# Fitting a helical minibinder to a bacterial DUF2853 protein

This site on a bacterial DUF2853 family protein poses a mixed chemical problem. A partner must cover an exposed isoleucine, accommodate nearby acids and bases, and replace the hydrogen bonds that polar groups make with water.

Target sequence: MADWAADVKKYAPDADDTVIAGIVKHCGIALQSADSSLVSFSDPAELARVRESFLKKKLGLTEDDASLDAAISSVGAKLAGTSRRNRVTVYYLLADHFGKLSLFG

Starting binder, 65 residues in three helices: HESRAARLLRIMLEYLRENREEIDENFEFGFDILDSYREEDKSEKVRKEYRELRKEYREVIRELQ

Co-folded model of the target and the binder:
């Protein structure tokens, strides 16, 4: 079983395990495939999905697309030292960026 | 070699069949990803399995009401 919390804590050492579990639950079935457990920052369709499905729909964000895309790029930059960018970690860092972690806790 | 769409489809079908009483809105996130992956694989096999998944999902949701 993959250790999603360990990877999140590489970038957010103080991450609350309950919040991480909530994000794991949100990702659901996507985590059972190697492909969908990762986020490709070079794939525009994937980034649009993160913006529309996670940022707008789940987090309820109403910022314009350019602002949301900038945040996605900022998280991508934090993860640039690795080729494996776990969806749980990406979503955690985005929720943290927008002050929305309480939705999962 | 199996496409990303085919792999996710199989996983979603298996999960749906094994967890019928526990399916919730988080399963729909899988469809969001799957729709993107299906652009990469327009094969008849993927189309048929996608229709099967949608049909079974609709039945499960109806049973949970």
């Amino acid at each position: 079983m993959a250790d999603w919390a360990a990877d999140v804590k590489k970038y957010a050492p103080d991450a609350d395990d309950t919040v991480i579990a909530g994000i794991v639950k949100h990702c659901g079935i996507a985590l059972q495939s190697a492909d969908s457990s990762l986020v490709s920052f070079s794939d525009p369709a994937e980034l649009a999905r993160v913006r529309e499905s996670f940022l707008k729909k789940k987090l309820g964000l109403t910022e314009d697309d350019a602002s949301l895309d900038a945040a996605i790029s900022s998280v991508g930059a934090k993860l640039a030292g690795t080729s494996r960018r776990n969806r749980v970690t990406v979503y955690y860092l985005l929720a943290d960026h927008f002050g929305k972690l309480s939705l999962f806790g | 070699h199996e496409s990303r769409a085919a792999r996710l489809l199989r996983i979603m079908l298996e999960y749906l069949r094994e967890n019928r009483e526990e399916i919730d809105e988080n399963f729909e996130f899988g469809f969001d990803i799957l729709d993107s992956y299906r652009e990469e694989d327009k094969s008849e096999k993927v189309r048929k399995e996608y229709r099967e998944l949608r049909k079974e999902y609709r039945e499960v949701i109806r049973e949970l009401q």

All structures and effects on binding described here are computational predictions, not measurements.

Initially, binder I11, M12, Y15 and F27 gather around target I29. Binder R4 and R7 pair with target acids, while the second helix supplies hydrogen bonds. Each trial edits the parent, the best binder so far.

## Trial 1: L to F at position 8, N to D at position 26

Binder L8, in the first helix, grazes target S33 and S36, while loop residue N26 hydrogen-bonds to the backbone of target K25. The edits are predicted to be neutral, and the parent stays.

F8 reaches target I29 and A30, and D26 forms a salt bridge with target K25 and a hydrogen bond with H26. Losses elsewhere, including binder Y37's bond to target D35, may offset these gains.

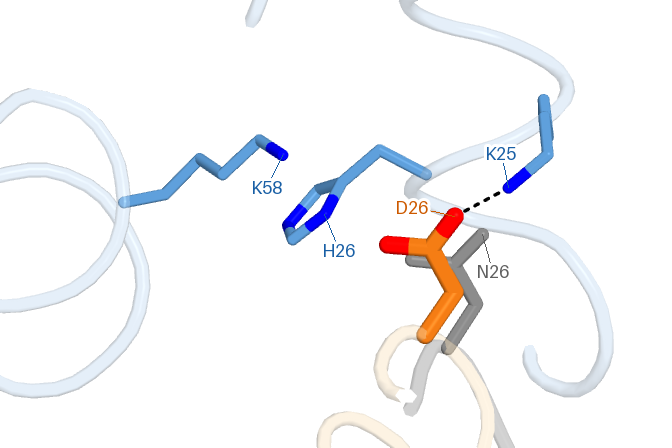
N to D at position 26, with the old side chain gray, the new one orange, and target K25, H26 and K58 blue. Only one of the repeated predictions is pictured each time, with dashes for its possible hydrogen bonds; the text goes by what most predictions agree on, which may be fewer bonds.

## Trial 2: Y to S at position 15, F to S at position 29

Binder Y15 rests on target I29, and F29, in the second helix, lies against target C27, A30, R87 and Y91. With serine at both positions, the modelled interface improves, and both edits are kept.

S15 only brushes target I29, while S29 touches target C27 and hydrogen-bonds to the H26 backbone. Binder R4 gains a salt bridge with target E46. A small hydroxyl may suit the exposed backbone better than a ring, though neither edit can be credited alone.

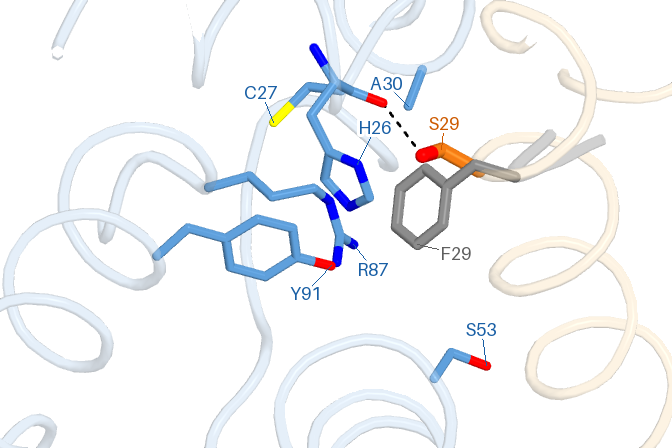
F to S at position 29, with target H26, C27, A30, R87 and Y91.

## Trial 3: I to V at position 33, S to A at position 36

In the second helix, binder I33 contacts target S36 and R87, and binder S36 meets target A45, E46 and R49. Trimming both is predicted to be strongly beneficial, giving a new parent.

V33 makes only glancing contacts, and A36 keeps the serine's neighbors. Less bulk may let the helix settle, and alanine favors helical structure, but these contributions cannot be separated.

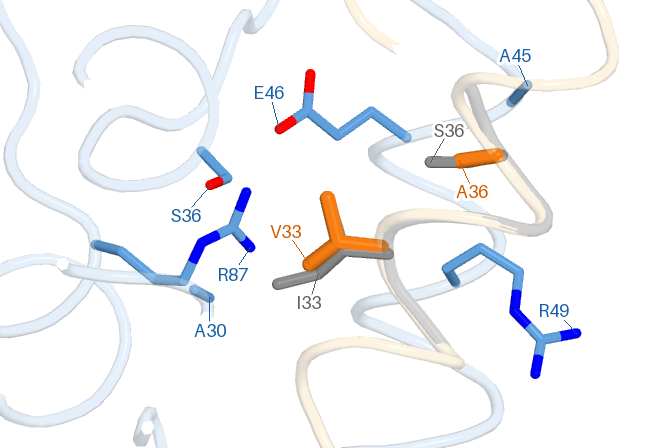
I to V at position 33 and S to A at position 36, with target S36, A45, E46, R49 and R87.

## Trial 4: Y to F at position 37

Binder Y37, in the second helix, lies against target D35 and S36 and hydrogen-bonds to their backbone. Removing its hydroxyl is predicted to weaken binding, so tyrosine stays.

F37 keeps the packing and touches target E46, but cannot make those hydrogen bonds, which probably explains the loss.

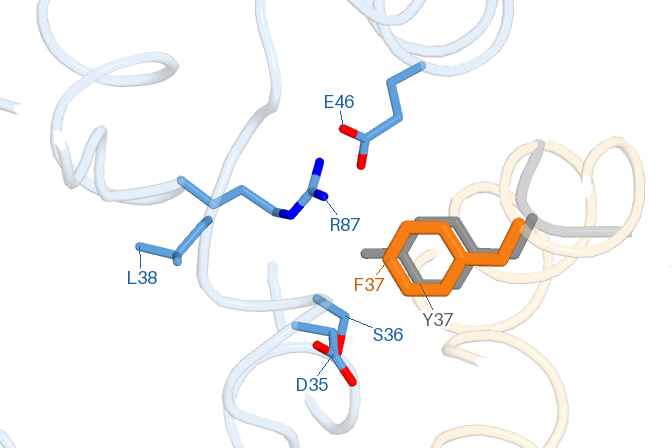
Y to F at position 37, with target D35, S36 and E46.

## Trial 5: Y to F at position 37, V to I at position 60

The same ring edit accompanies a change at binder V60, a third-helix residue without lasting target contact. The modelled interface deteriorates, and neither edit is kept.

I60 stays out of the interface. Binder L8 and V33 gain packing against target S36, apparently too little to replace the hydroxyl's bonds.

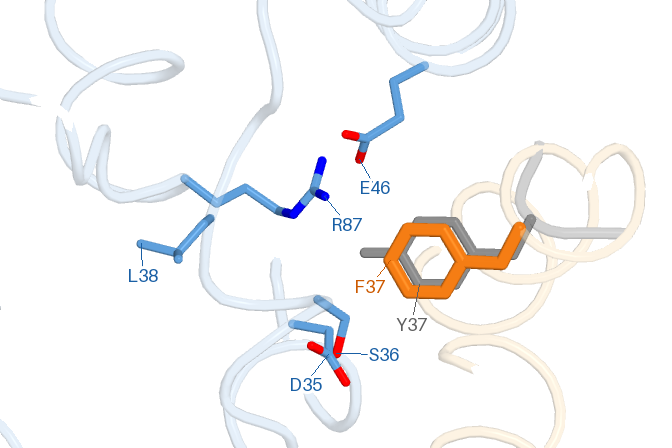
Y to F at position 37, beside target D35, S36 and E46.

## Trial 6: Y to F at position 37, V to I at position 46

Here the accompanying edit is at binder V46, also in the third helix and off the interface. The pair is predicted to be deleterious and is dropped.

I46 finds no steady partner, and F37 again packs without hydrogen bonding. The missing hydroxyl is the likely common cause in all three phenylalanine variants.

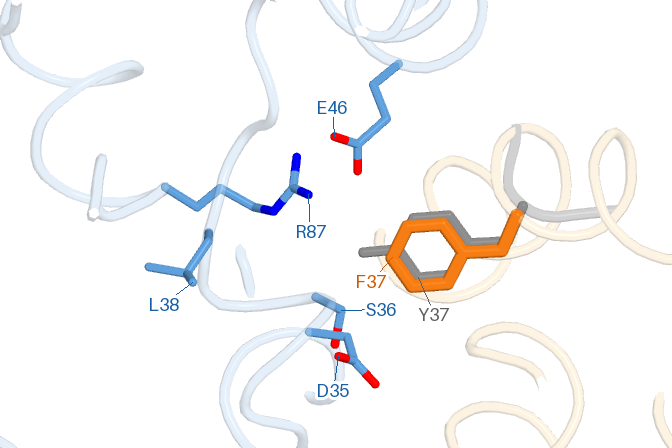
Y to F at position 37, near target D35, S36 and E46.

## Trial 7: K to E at position 42

Binder K42 occupies a loop and has no stable target contact. Reversing its charge is predicted to weaken binding greatly, and the parent stands.

E42 is equally detached, while binder Y37 loses its packing against target D35. Added negative charge might disfavor the target's acidic patch from a distance, but direct contacts do not explain so large an effect.

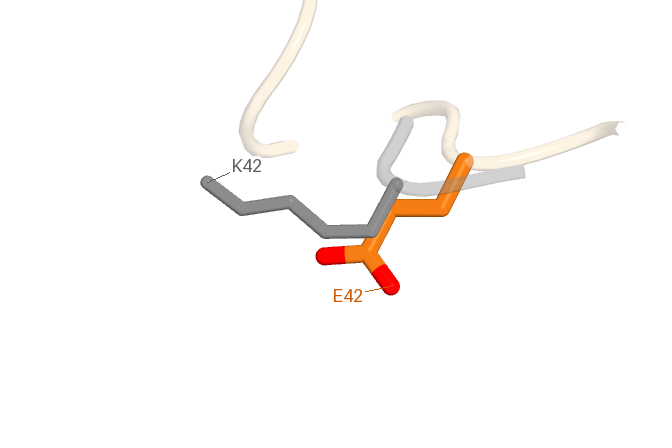
K to E at position 42, with no target residue close enough to draw.

## Trial 8: L to F at position 8, D to F at position 32

Binder L8 skims target S33 and S36. D32, in the second helix, forms a salt bridge with target R49 and a hydrogen bond with S53. The edits are predicted to be strongly deleterious and are discarded.

The binder can no longer be placed reliably, so its new contacts are unknown. Losing the aspartate is the likelier cause, since F8 is tolerated in trial 1, albeit in a different background.

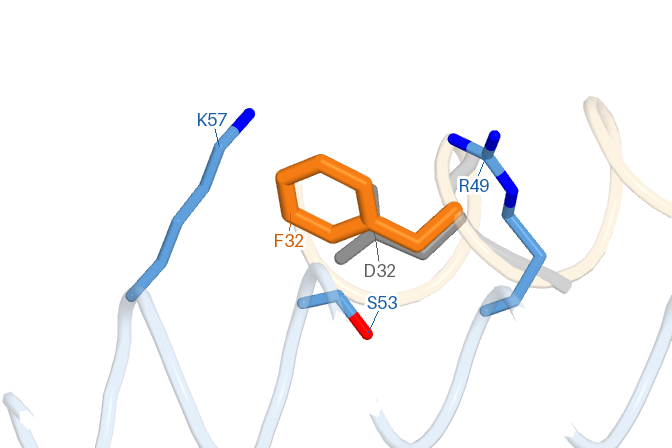
D to F at position 32, with target R49, S53 and K57.

## Trial 9: D to L at position 32

Binder D32, the partner of target R49 and S53, now changes alone. The modelled interface deteriorates sharply, and aspartate is retained.

L32 still touches target S53 but makes neither polar bond. Because leucine has a similar branched shape, the carboxylate appears to be what matters.

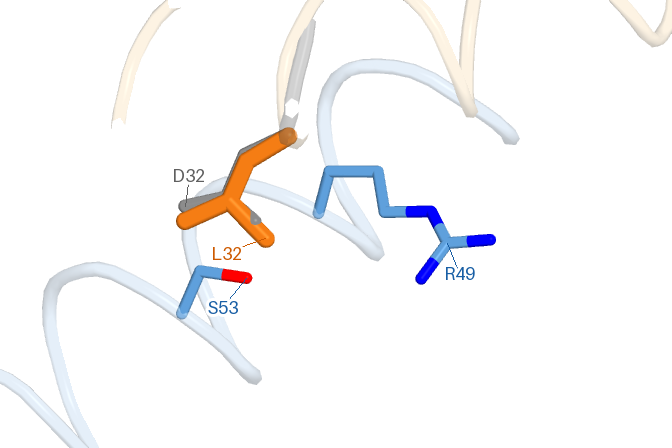
D to L at position 32, with target R49 and S53.

## Trial 10: R to E at position 58

Binder R58 sits in the third helix without a steady target partner. Its replacement is predicted to weaken binding and is not adopted.

E58 also stays clear, while binder N26 loses a backbone hydrogen bond to target I29. Any effect is presumably indirect, through overall charge or the binder's fold.

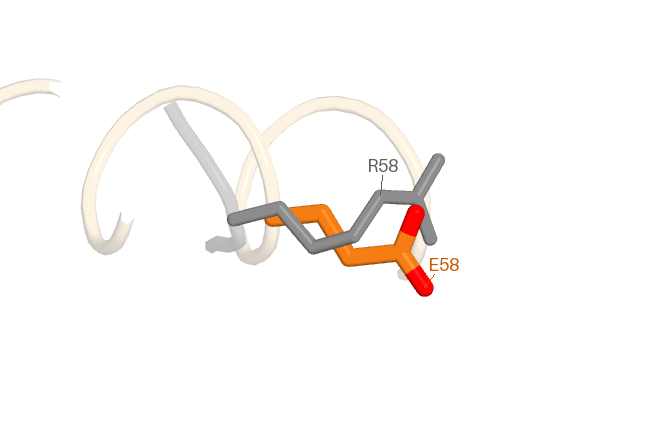
R to E at position 58, with no target residue in drawing range.

## Trial 11: L to K at position 8, Y to K at position 37

Lysines replace binder L8, lightly touching target S33 and S36, and Y37, bonded to the target backbone. The pair is predicted to be highly deleterious, leaving the parent unchanged.

No dependable binding geometry emerges. Losing the tyrosine and confining charged groups near target S36 could both contribute.

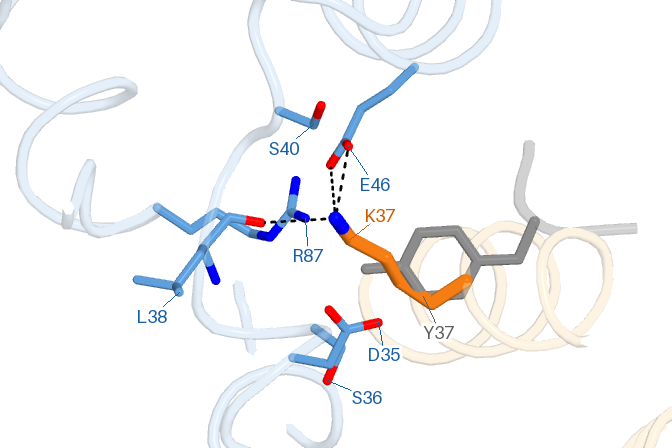
Y to K at position 37, with target D35, S36, S40 and E46.

## Trial 12: R to H at position 7, E to L at position 40

Binder R7, in the first helix, pairs with target D35, whereas E40, in the second, lies near the like-charged target D43. Predicted binding weakens greatly, and both edits are dropped.

The binder's placement becomes uncertain. Histidine is shorter than arginine and mostly uncharged, so a lost salt bridge may outweigh any relief of repulsion. Neither edit is tested alone.

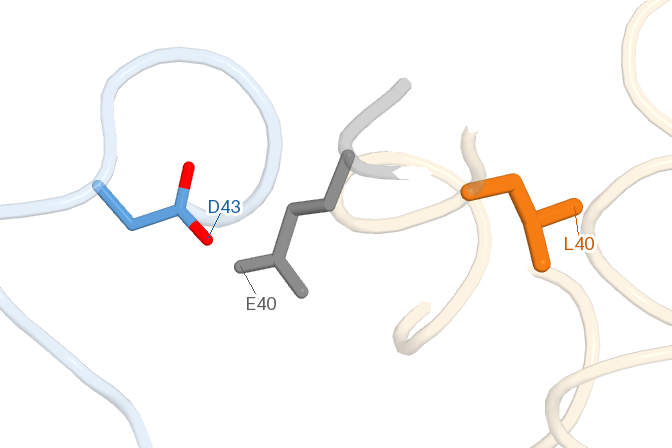
E to L at position 40, with target D43 and the variant overlaid on the parent's pose.

## Trial 13: K to R at position 48

Binder K48, in the third helix, makes no persistent target contact. This charge-preserving edit is predicted to be beneficial and is carried forward.

R48 remains off the interface, but binder E25 now lies against target G28 and I29 and hydrogen-bonds to the I29 backbone, while binder N26 leaves G28. This loop adjustment may account for the gain, although the contacts do not show how arginine causes it.

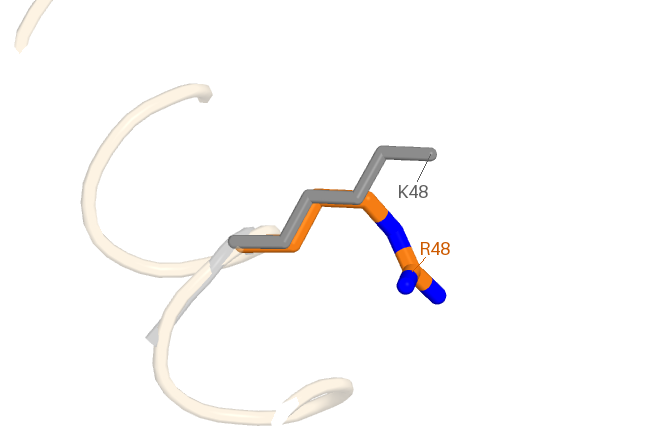
K to R at position 48, with no target residue near enough to show.

## Trial 14: L to Y at position 8, Q to R at position 65

Binder L8 still grazes target S33 and S36, and the terminal Q65 has no steady contact. The edits are predicted to weaken binding severely and are set aside.

The resulting pose is too uncertain to interpret. Tyrosine might crowd the interface, but the earlier tolerance of F8 argues against bulk alone, and R65 may contribute.

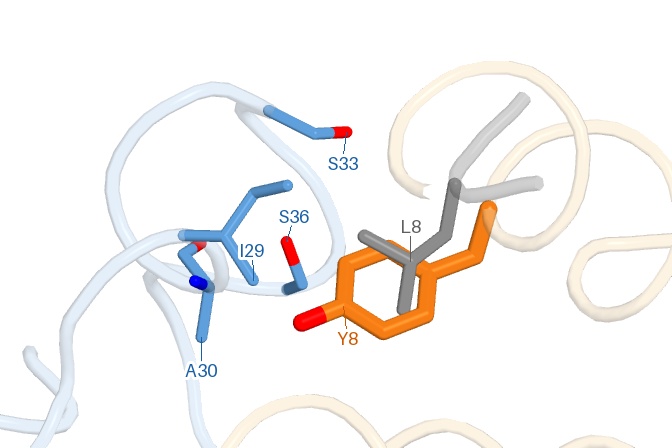
L to Y at position 8, with target I29, A30, S33 and S36.

## Trial 15: R to H at position 4, E to L at position 25

Binder R4 touches target D35 and forms salt bridges with D43 and E46. Binder E25 covers target G28 and I29, hydrogen-bonding to the I29 backbone and to Q32. The modelled interface deteriorates greatly, so the parent remains.

The binder shifts, H4 has no steady contact, and L25 merely brushes target C27. Two polar anchors disappear together, and either loss could be responsible.

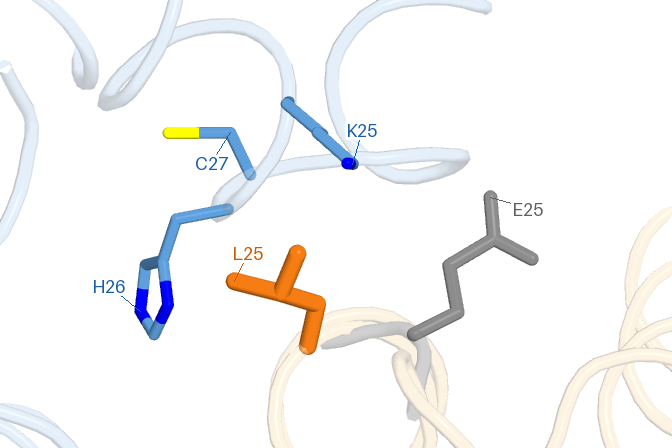
E to L at position 25, with target K25, H26 and C27 and the parent overlaid on the new pose.

## Trial 16: D to F at position 24

Binder D24, a loop residue, makes only slight contact with target K25. The edit is predicted to be strongly deleterious and is not kept.

F24 finds no stable partner, and binder E25 loses its packing against target G28. Aspartate may support the loop's shape, but the contacts alone do not explain the size of the loss.

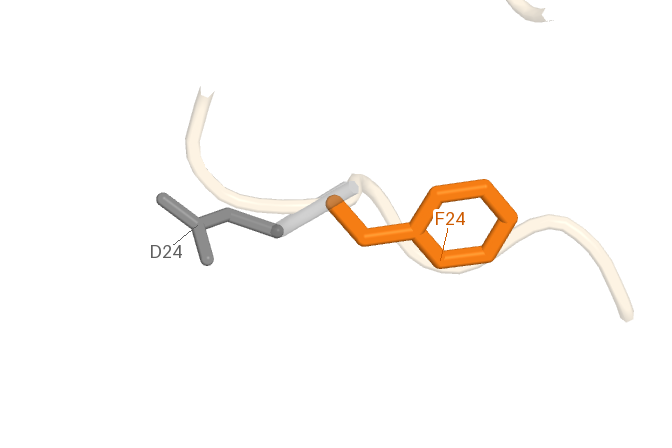
D to F at position 24, with no target residue close enough to appear.

## The final design and what the target asks for

The best design comes from trial 13 and is predicted to bind far better than the start. It carries Y to S at position 15, F to S at position 29, I to V at position 33, S to A at position 36 and K to R at position 48.

Final sequence: HESRAARLLRIMLESLRENREEIDENFESGFDVLDAYREEDKSEKVRREYRELRKEYREVIRELQ

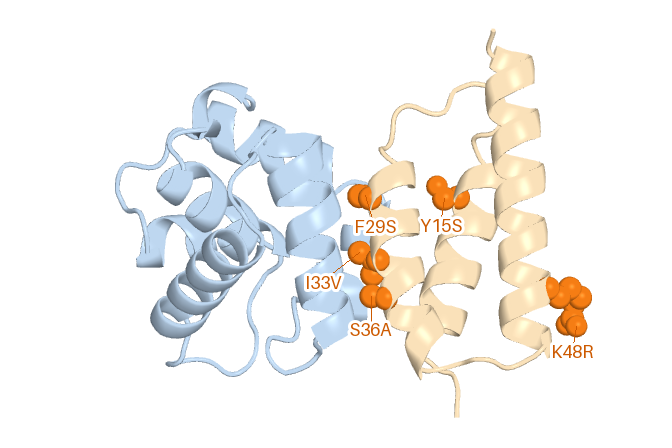
The final complex, with the target pale blue, the binder pale orange and side chains that differ from the start as orange spheres.

The predictions favor a hydrophobic cluster, binder I11, M12 and F27 around target I29, supported by specific polar bonds. Binder R4 and R7 meet the target's acids, D32 offers a carboxylate to target R49 and S53, and Y37 presents a hydroxyl to the target backbone. Binder E25, N26 and S29 bond to the backbone between target H26 and I29.

Smaller side chains are favored at binder positions 15 and 29, and at 33 and 36, each tested as a pair. Away from the interface, arginine is preferred to lysine at 48. The predictions argue against removing the polar anchors, placing phenylalanine at 24, or turning binder K42 or R58 into glutamate.